Client: The target is protein GrpE from Thiobacillus denitrificans: MQDEFKTDTPRTEAGSEKETMPSMEELLKAAELAAAEHHDAWLRAKAETENMRRRAAEDVDKARKFAVESFAGELLAVKDSLEAALAAESPSVDNLKDGVTLTLKQLSAVFGKFNLHDIEPLGEKFDPHLHQAIQVVESEQPANTVVTVLQKGYRLHDRTLRPALVMVAKGKD

The starting binder is a nanobody: EVQLVESGGGLVQPGGSLRLSCAASGRTLNAVFMAWYRQAPGKGRELVAGIFESGSTYYADSVKGRFTISRDNAKNTLYLQMNSLRPEDTAVYYCAAWDLEYDDDTGEDGVIKTYWGQGTLVTVSS

The two are predicted to dock like this:
Amino acid sequence: MQDEFKTDTPRTEAGSEKETMPSMEELLKAAELAAAEHHDAWLRAKAETENMRRRAAEDVDKARKFAVESFAGELLAVKDSLEAALAAESPSVDNLKDGVTLTLKQLSAVFGKFNLHDIEPLGEKFDPHLHQAIQVVESEQPANTVVTVLQKGYRLHDRTLRPALVMVAKGKD
Amino acid sequence: EVQLVESGGGLVQPGGSLRLSCAASGRTLNAVFMAWYRQAPGKGRELVAGIFESGSTYYADSVKGRFTISRDNAKNTLYLQMNSLRPEDTAVYYCAAWDLEYDDDTGEDGVIKTYWGQGTLVTVSS
Repeated sequence: MQDEFKTDTPRTEAGSEKETMPSMEELLKAAELAAAEHHDAWLRAKAETENMRRRAAEDVDKARKFAVESFAGELLAVKDSLEAALAAESPSVDNLKDGVTLTLKQLSAVFGKFNLHDIEPLGEKFDPHLHQAIQVVESEQPANTVVTVLQKGYRLHDRTLRPALVMVAKGKD
Repeated sequence: EVQLVESGGGLVQPGGSLRLSCAASGRTLNAVFMAWYRQAPGKGRELVAGIFESGSTYYADSVKGRFTISRDNAKNTLYLQMNSLRPEDTAVYYCAAWDLEYDDDTGEDGVIKTYWGQGTLVTVSS
């Protein structure tokens, strides 16, 4: 409201101190306008933040769906090859083996394209991050050498989807 | 919480047969491998037979041709048909399951957790 501290000097109209000195009332109005402008800016910034969060969530969802789409698309030819092999009339054992071998090569190429790699550690040192030992067996190999791979493991990029299931050497005393 | 319970053990004469069963209870397992182990007195536990999710099987040399492992997908139940039993087959038989566990949402590594049953005694004697 009105500033009671404000005092007008009677120096009147020639170079009036009123023109060069803001009243307390004028300072209060300026402060109120600045606070309103800061509040409006804050509301706009908050709304923009919420819009950015929503867009980011949508982008993540699209990336998840699209990643699977590319892999699924590459698998169609593999499925087509298997279906063609089963549709063959009276195939020989050799013809079936050739078809299966070709289809396996196609599947392996798809795996390689998406950085899905085998873990097949025969003869390597046991690594608990990549391998799961099912049995320790007597062997001529050094202790903790993988002597049998019962089932291959797989890595996708730098993550293990499935450890290899192995037997490891007990080692010589 | 997963529990494995074996049954079907007992006393049998040499040349006889037994059928072991292993029932899994609790949550559904993603068991990539299920197996029978045995432990004879004074010896370590050894793998006898295993079966993969694909249906592929593994047998120890000492039981090939005599034992048959099978799995009922619908009941999450593991079986071991033991034929032509010998005194050296006398042991406590354990069911085991290798469950592949991972969190799809976090992208963490798949890890295999092993679950064991309590065991069932098989005695082959006259």

Where do they meet?

Consultant: Mostly along the target's strands. With each chain numbered sequentially, not by an antibody scheme, the binder's CDR1, CDR2 and framework cover target Ile134, Gln135, Leu150, Gln151, Leu165 and Met167. CDR3 reaches Gln132, Ile134 and the stretch from Arg159 to Pro163. All structures and outcomes here are computed, so experiments might disagree.

Client: Binder Phe33, in CDR1, rests against target Ile134 and Leu165. Should F33V be avoided?

Consultant: Yes, predicted binding drops sharply. No reliable bound arrangement emerges, perhaps because valine is too short to cover those hydrophobic residues.

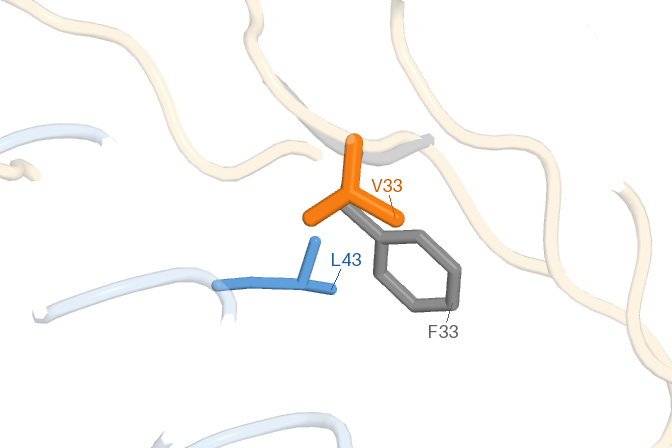
F33V near target Leu43, with the old binder laid onto the new pose, the old side chain gray, the new one orange and the target blue. Each close-up shows one of several predicted models, with close polar atoms joined by dashes; a bond that most other predictions lack is treated as absent in the text.

Client: Binder Val32 grazes target Gln151, Arg162 and Leu165, while Gly110 in CDR3 shares a backbone hydrogen bond with target Thr160. With V32I/G110A, would the complex be more or less stable?

Consultant: More stable, as modelled, and this becomes the working design. Ile32 packs against target Arg162 and Leu165, Ala110 keeps the bond and adds contact with target Leu161, and binder Glu108 gains a backbone hydrogen bond to Arg159. Each added carbon may fill a small gap, though neither mutation can be credited alone.

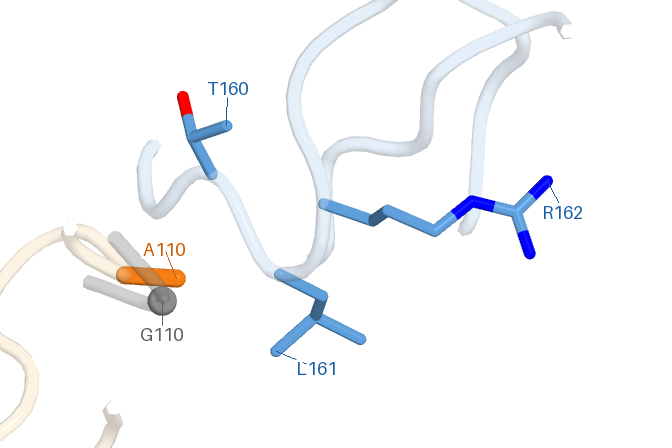
G110A beside target Thr160, Leu161 and Arg162.

Client: Binder Gly107, in CDR3, now only brushes target Arg159. Does G107Y improve or worsen binding?

Consultant: Neither; the prediction is neutral, so glycine stays. Tyrosine also just skims Arg159, apparently adding little buried surface.

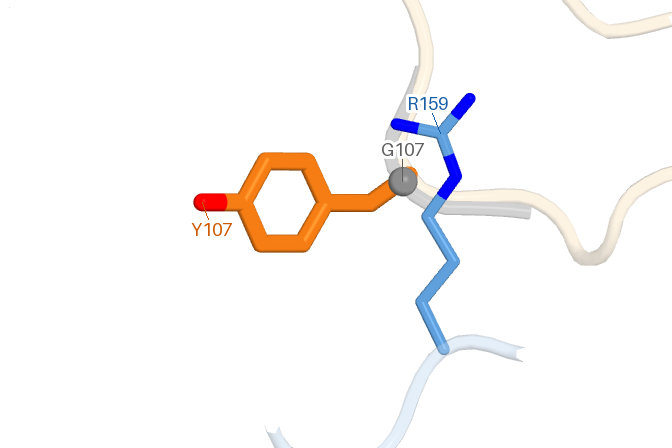
G107Y beside target Arg159.

Client: How does predicted affinity change with G107L, at that same light contact?

Consultant: It holds steady, and the mutation is left out. Leucine hardly reaches Arg159 either, suggesting that this position lies at the interface's edge.

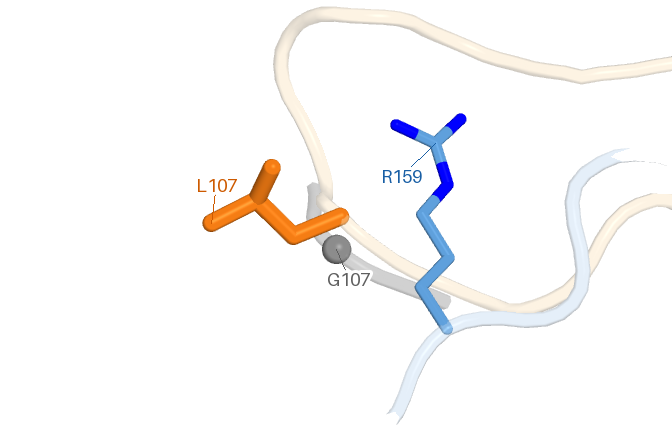
G107L beside target Arg159.

Client: Binder Phe33 covers target Ile134 and Leu165, and Asp109 in CDR3 lies against target Thr160, hydrogen-bonding to its backbone. Does F33M/D109T show enhanced affinity over the working design?

Consultant: No, predicted affinity is probably diminished. Met33 keeps both partners, but Thr109 only grazes Arg159. Despite some new contacts elsewhere, binder Ala110 loses Thr160 and Leu161, and binder Leu100 loses Arg162. A loosened CDR3 may be responsible, though this mutant cannot separate the two changes.

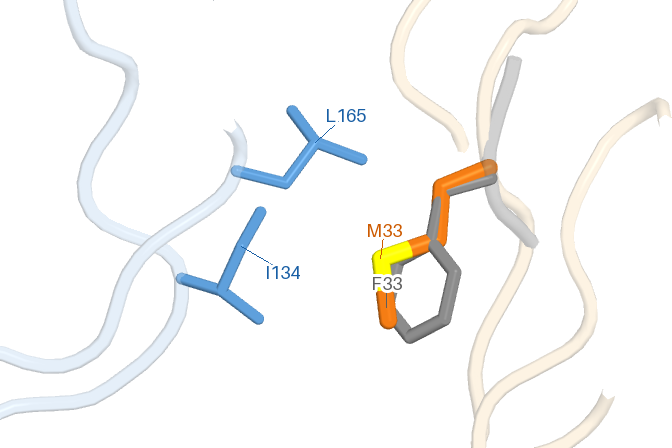
F33M beside target Ile134 and Leu165.

Client: In CDR3, Trp98 sits against target Gln132 and Ile134, and Asp105 scarcely meets target Arg64. Would you expect W98N/D105G to help the binder engage?

Consultant: No, it is predicted to hinder engagement. Asn98 only brushes Ile134, and Gly105 has no lasting contact. Swapping a broad ring for a small polar group plausibly costs more than a new salt bridge from binder Asp103 to target Arg159 repays.

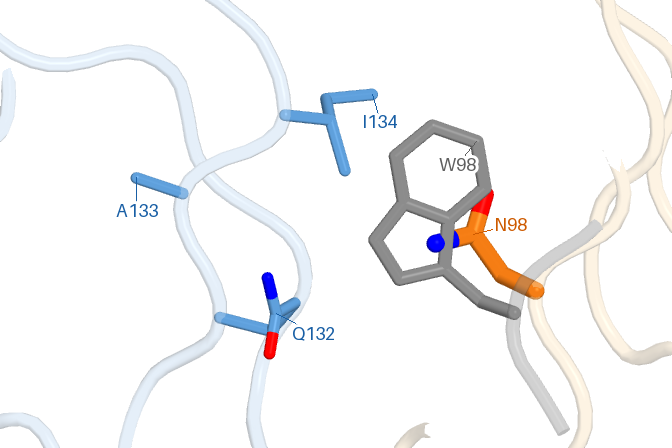
W98N beside target Gln132, Ala133 and Ile134.

Client: Binder Leu100, in CDR3, leans on target Arg162. Should L100D be avoided?

Consultant: Not necessarily; it is computed to be neutral, though it isn't adopted. Aspartate finds no steady partner, despite arginine's opposite charge. Binder Ile32 shifts to target Pro163, and Ala110 lets go of Leu161. The contacts don't explain why these losses cost so little.

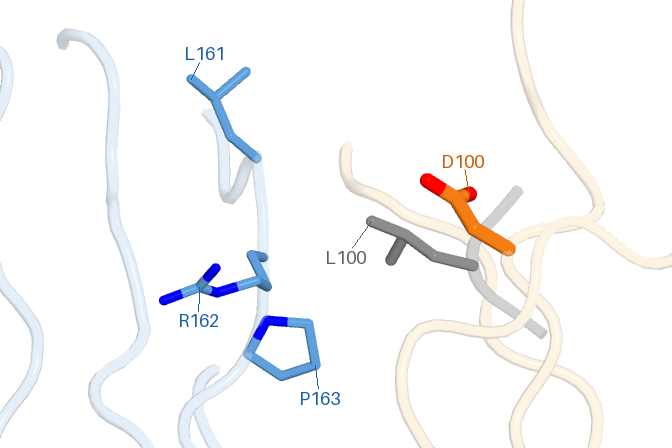
L100D beside target Leu161, Arg162 and Pro163.

Client: Binder Phe52, in CDR2, covers target Leu150, Gln151 and Leu165, and Glu108 bonds through its backbone to target Arg159. Would F52E/E108Y make the complex more or less stable?

Consultant: Far less stable, by prediction, with no dependable placement of the binder. Putting a charge against two leucines is a likely cause, although Tyr108 could contribute.

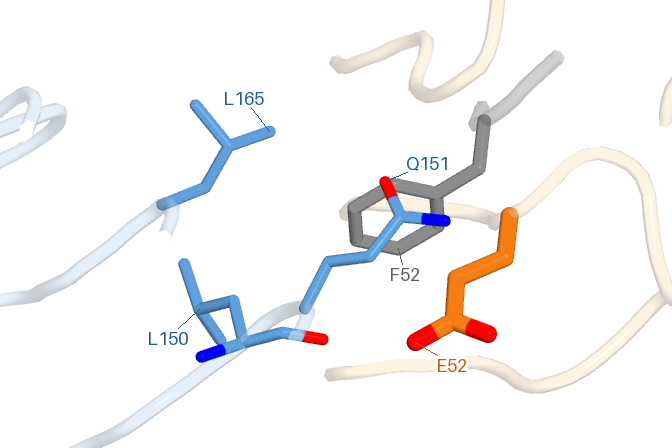
F52E beside target Leu150, Gln151 and Leu165.

Client: Binder Gly107 skims target Arg159, while Ala110 bonds to target Thr160 and touches Leu161. Does G107D/A110Q improve or worsen binding?

Consultant: It slightly worsens predicted binding. Asp107 has no steady contact. Gln110 hydrogen-bonds to the backbones of Thr160 and Leu161, but binder Ile32 trades Arg162 and Leu165 for Pro163, and Leu100 loses Arg162. Accommodating the longer glutamine may disturb neighbouring packing.

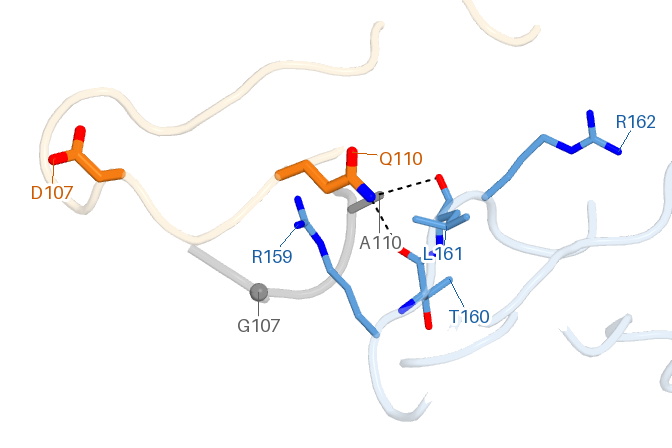
G107D/A110Q beside target Arg159, Thr160, Leu161 and Arg162.

Client: Binder Ile32, in CDR1, packs against target Arg162 and Leu165. Describe the change in predicted affinity from I32T.

Consultant: It falls. Thr32 hydrogen-bonds to target Gln151 instead, and binder Glu108 loses its bond to Arg159. A polar contact, which must compete with water, seems a poor exchange for hydrophobic packing here.

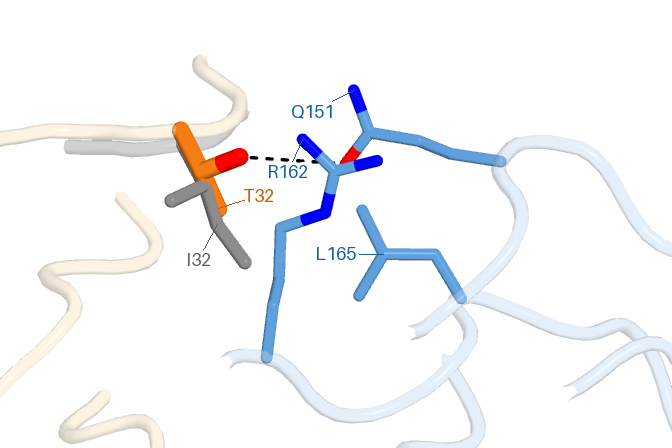
I32T beside target Gln151, Arg162 and Leu165.

Client: Starting from that same Ile32 packing and the Glu108 bond to target Arg159, does I32F/E108Y show enhanced affinity?

Consultant: No, modelled affinity is greatly diminished. Phe32 contacts target Gln151 and Leu165, and Tyr108 lies against Arg159. Other contacts form too, but binder Phe33 and Phe52 both lose Leu165, and Trp98 loses Gln132. The bulky ring at 32 may crowd its neighbours off the hydrophobic patch.

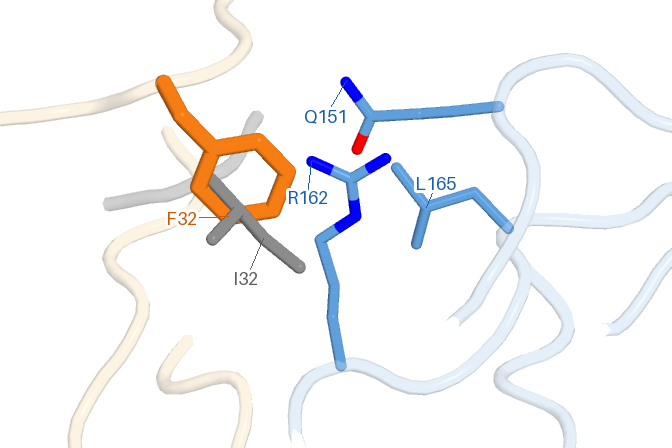
I32F beside target Gln151, Arg162 and Leu165.

Client: Binder Phe33 still rests on target Ile134 and Leu165, and Gly107 grazes Arg159. Would you expect F33M/G107Y to help engagement?

Consultant: Yes, it is predicted to help slightly, and both mutations join the working design. Met33 keeps the same partners, and Tyr107 only brushes Arg159. Since G107Y alone is neutral, flexible methionine may fit the patch a little better. That also points toward D109T as the liability in F33M/D109T.

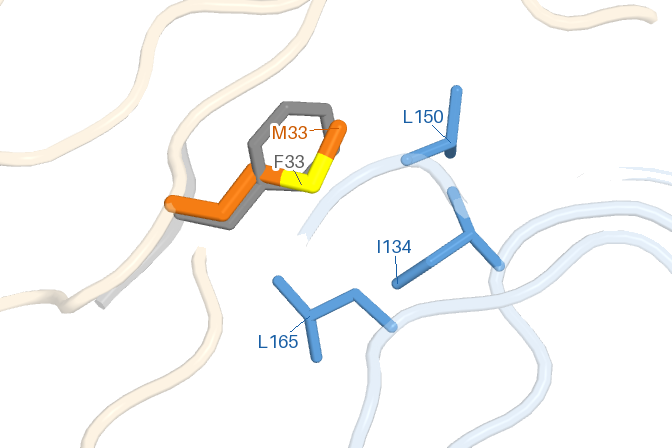
F33M beside target Ile134, Leu150 and Leu165.

Client: Binder Trp98 contacts target Gln132 and Ile134, while Glu108 now hardly reaches Arg159. Should W98M/E108Y be avoided?

Consultant: Not necessarily; predicted binding is similar, and the working design stands. Met98 retains Ile134, and Tyr108 skims Arg159. Binder Leu47 gains Ile134 as Leu100 loses Arg162. Hydrophobic contact with Ile134 may be enough at 98. Tolerance of Tyr108 here also suggests that F52E and I32F drive the earlier large losses.

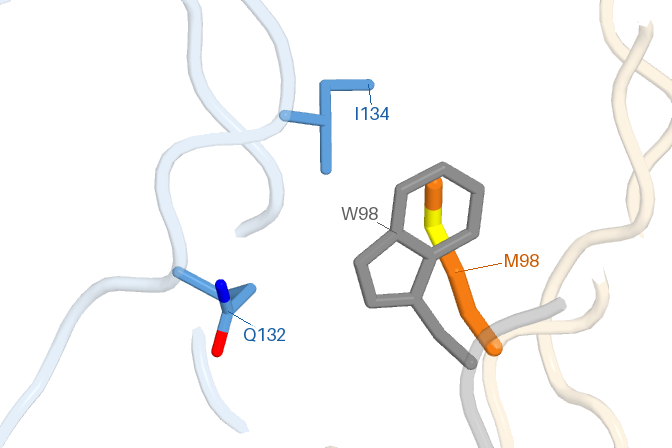
W98M beside target Gln132 and Ile134.

Client: Binder Ala31, in CDR1, has no steady target contact, and Tyr107 lightly touches Arg159. Would A31S/Y107P leave the complex more or less stable?

Consultant: Slightly less stable, as computed. Ser31 remains unengaged, and Pro107 grazes Arg159. Some packing appears elsewhere, but binder Ile32 loses Leu165 and Ala110 loses Leu161. Proline's rigid backbone might reshape CDR3, though its effect isn't isolated.

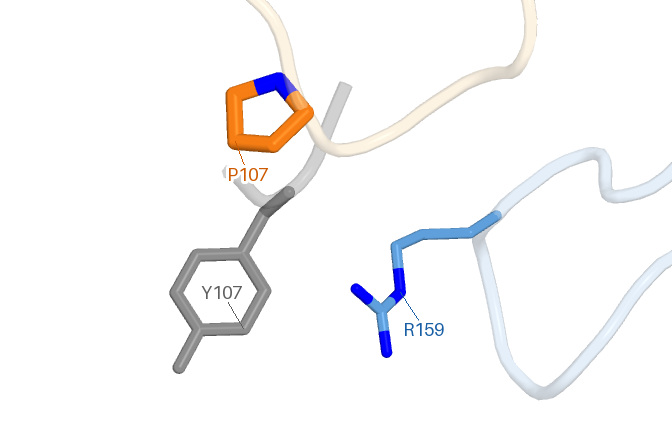
Y107P beside target Arg159.

Client: Binder Phe52 spans target Leu150, Gln151 and Leu165, with Tyr107 brushing Arg159. Does F52L/Y107T improve or worsen binding?

Consultant: It greatly worsens predicted binding. Leu52 keeps only Gln151, and Thr107 has no lasting partner. Binder Glu108 and Asp109 form salt bridges with Arg159, but Asp109 loses Thr160 and Leu100 loses Arg162. Because 107 accepts varied residues, the missing ring at 52 is the likelier cause: hydrophobicity alone seems insufficient there.

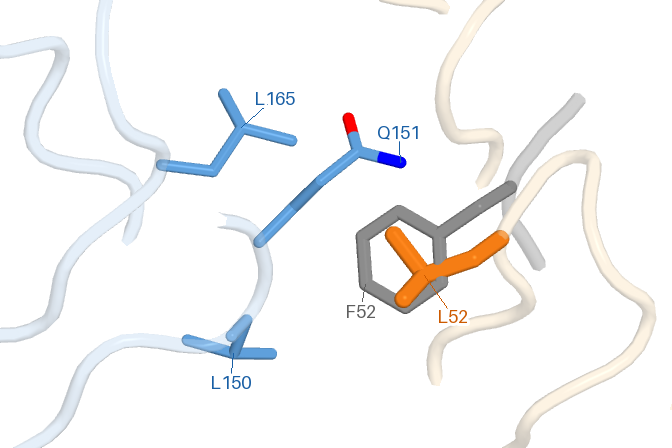
F52L beside target Leu150, Gln151 and Leu165.

Client: With binder Trp98 against target Gln132 and Ile134, would you expect W98F to help engagement?

Consultant: Yes, a slight gain is predicted, and the mutation is kept. Phe98 holds Ile134 and gives up Gln132. The smaller ring may settle more easily, though the contacts alone don't explain the gain.

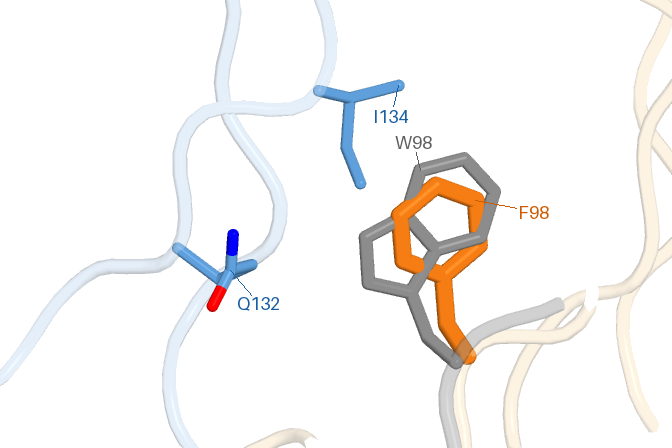
W98F beside target Gln132 and Ile134.

Client: Which design comes out best overall?

Consultant: The one carrying V32I/F33M/W98F/G107Y/G110A: EVQLVESGGGLVQPGGSLRLSCAASGRTLNAIMMAWYRQAPGKGRELVAGIFESGSTYYADSVKGRFTISRDNAKNTLYLQMNSLRPEDTAVYYCAAFDLEYDDDTYEDAVIKTYWGQGTLVTVSS

Its predicted binding is far better than the starting nanobody's, with moderate confidence in the modelled interface.

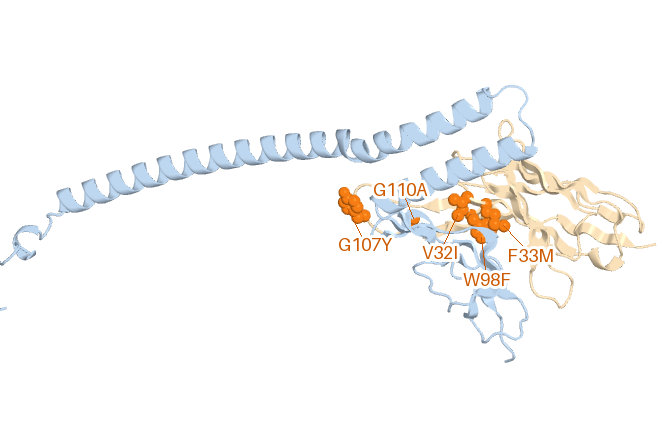
The final complex, with the target pale blue, the binder pale orange and side chains that differ from the start as orange spheres.

Client: What does this target want from a binder?

Consultant: The predictions favor well-fitted hydrophobic cover over target Ile134, Leu150 and Leu165. On the binder, that means phenylalanine at 52, isoleucine at 32, methionine or phenylalanine at 33, and a sizeable hydrophobic residue at 98, preferably phenylalanine. Binder Tyr37, Leu47, Tyr58 and Ile112 support the interface, though alternatives there are untested.

Along target Thr160 and Leu161, they favor binder Asp109 for hydrogen bonding and a small Ala110 that pairs backbones while adding packing. Binder positions 100, 107 and 108 appear more permissive. The predictions argue against valine at 33 and threonine at 32 and, less directly, against a bulky ring at 32, a small polar residue at 98, or removing the ring at 52. New hydrogen bonds and salt bridges do not appear to make up for losing that central packing.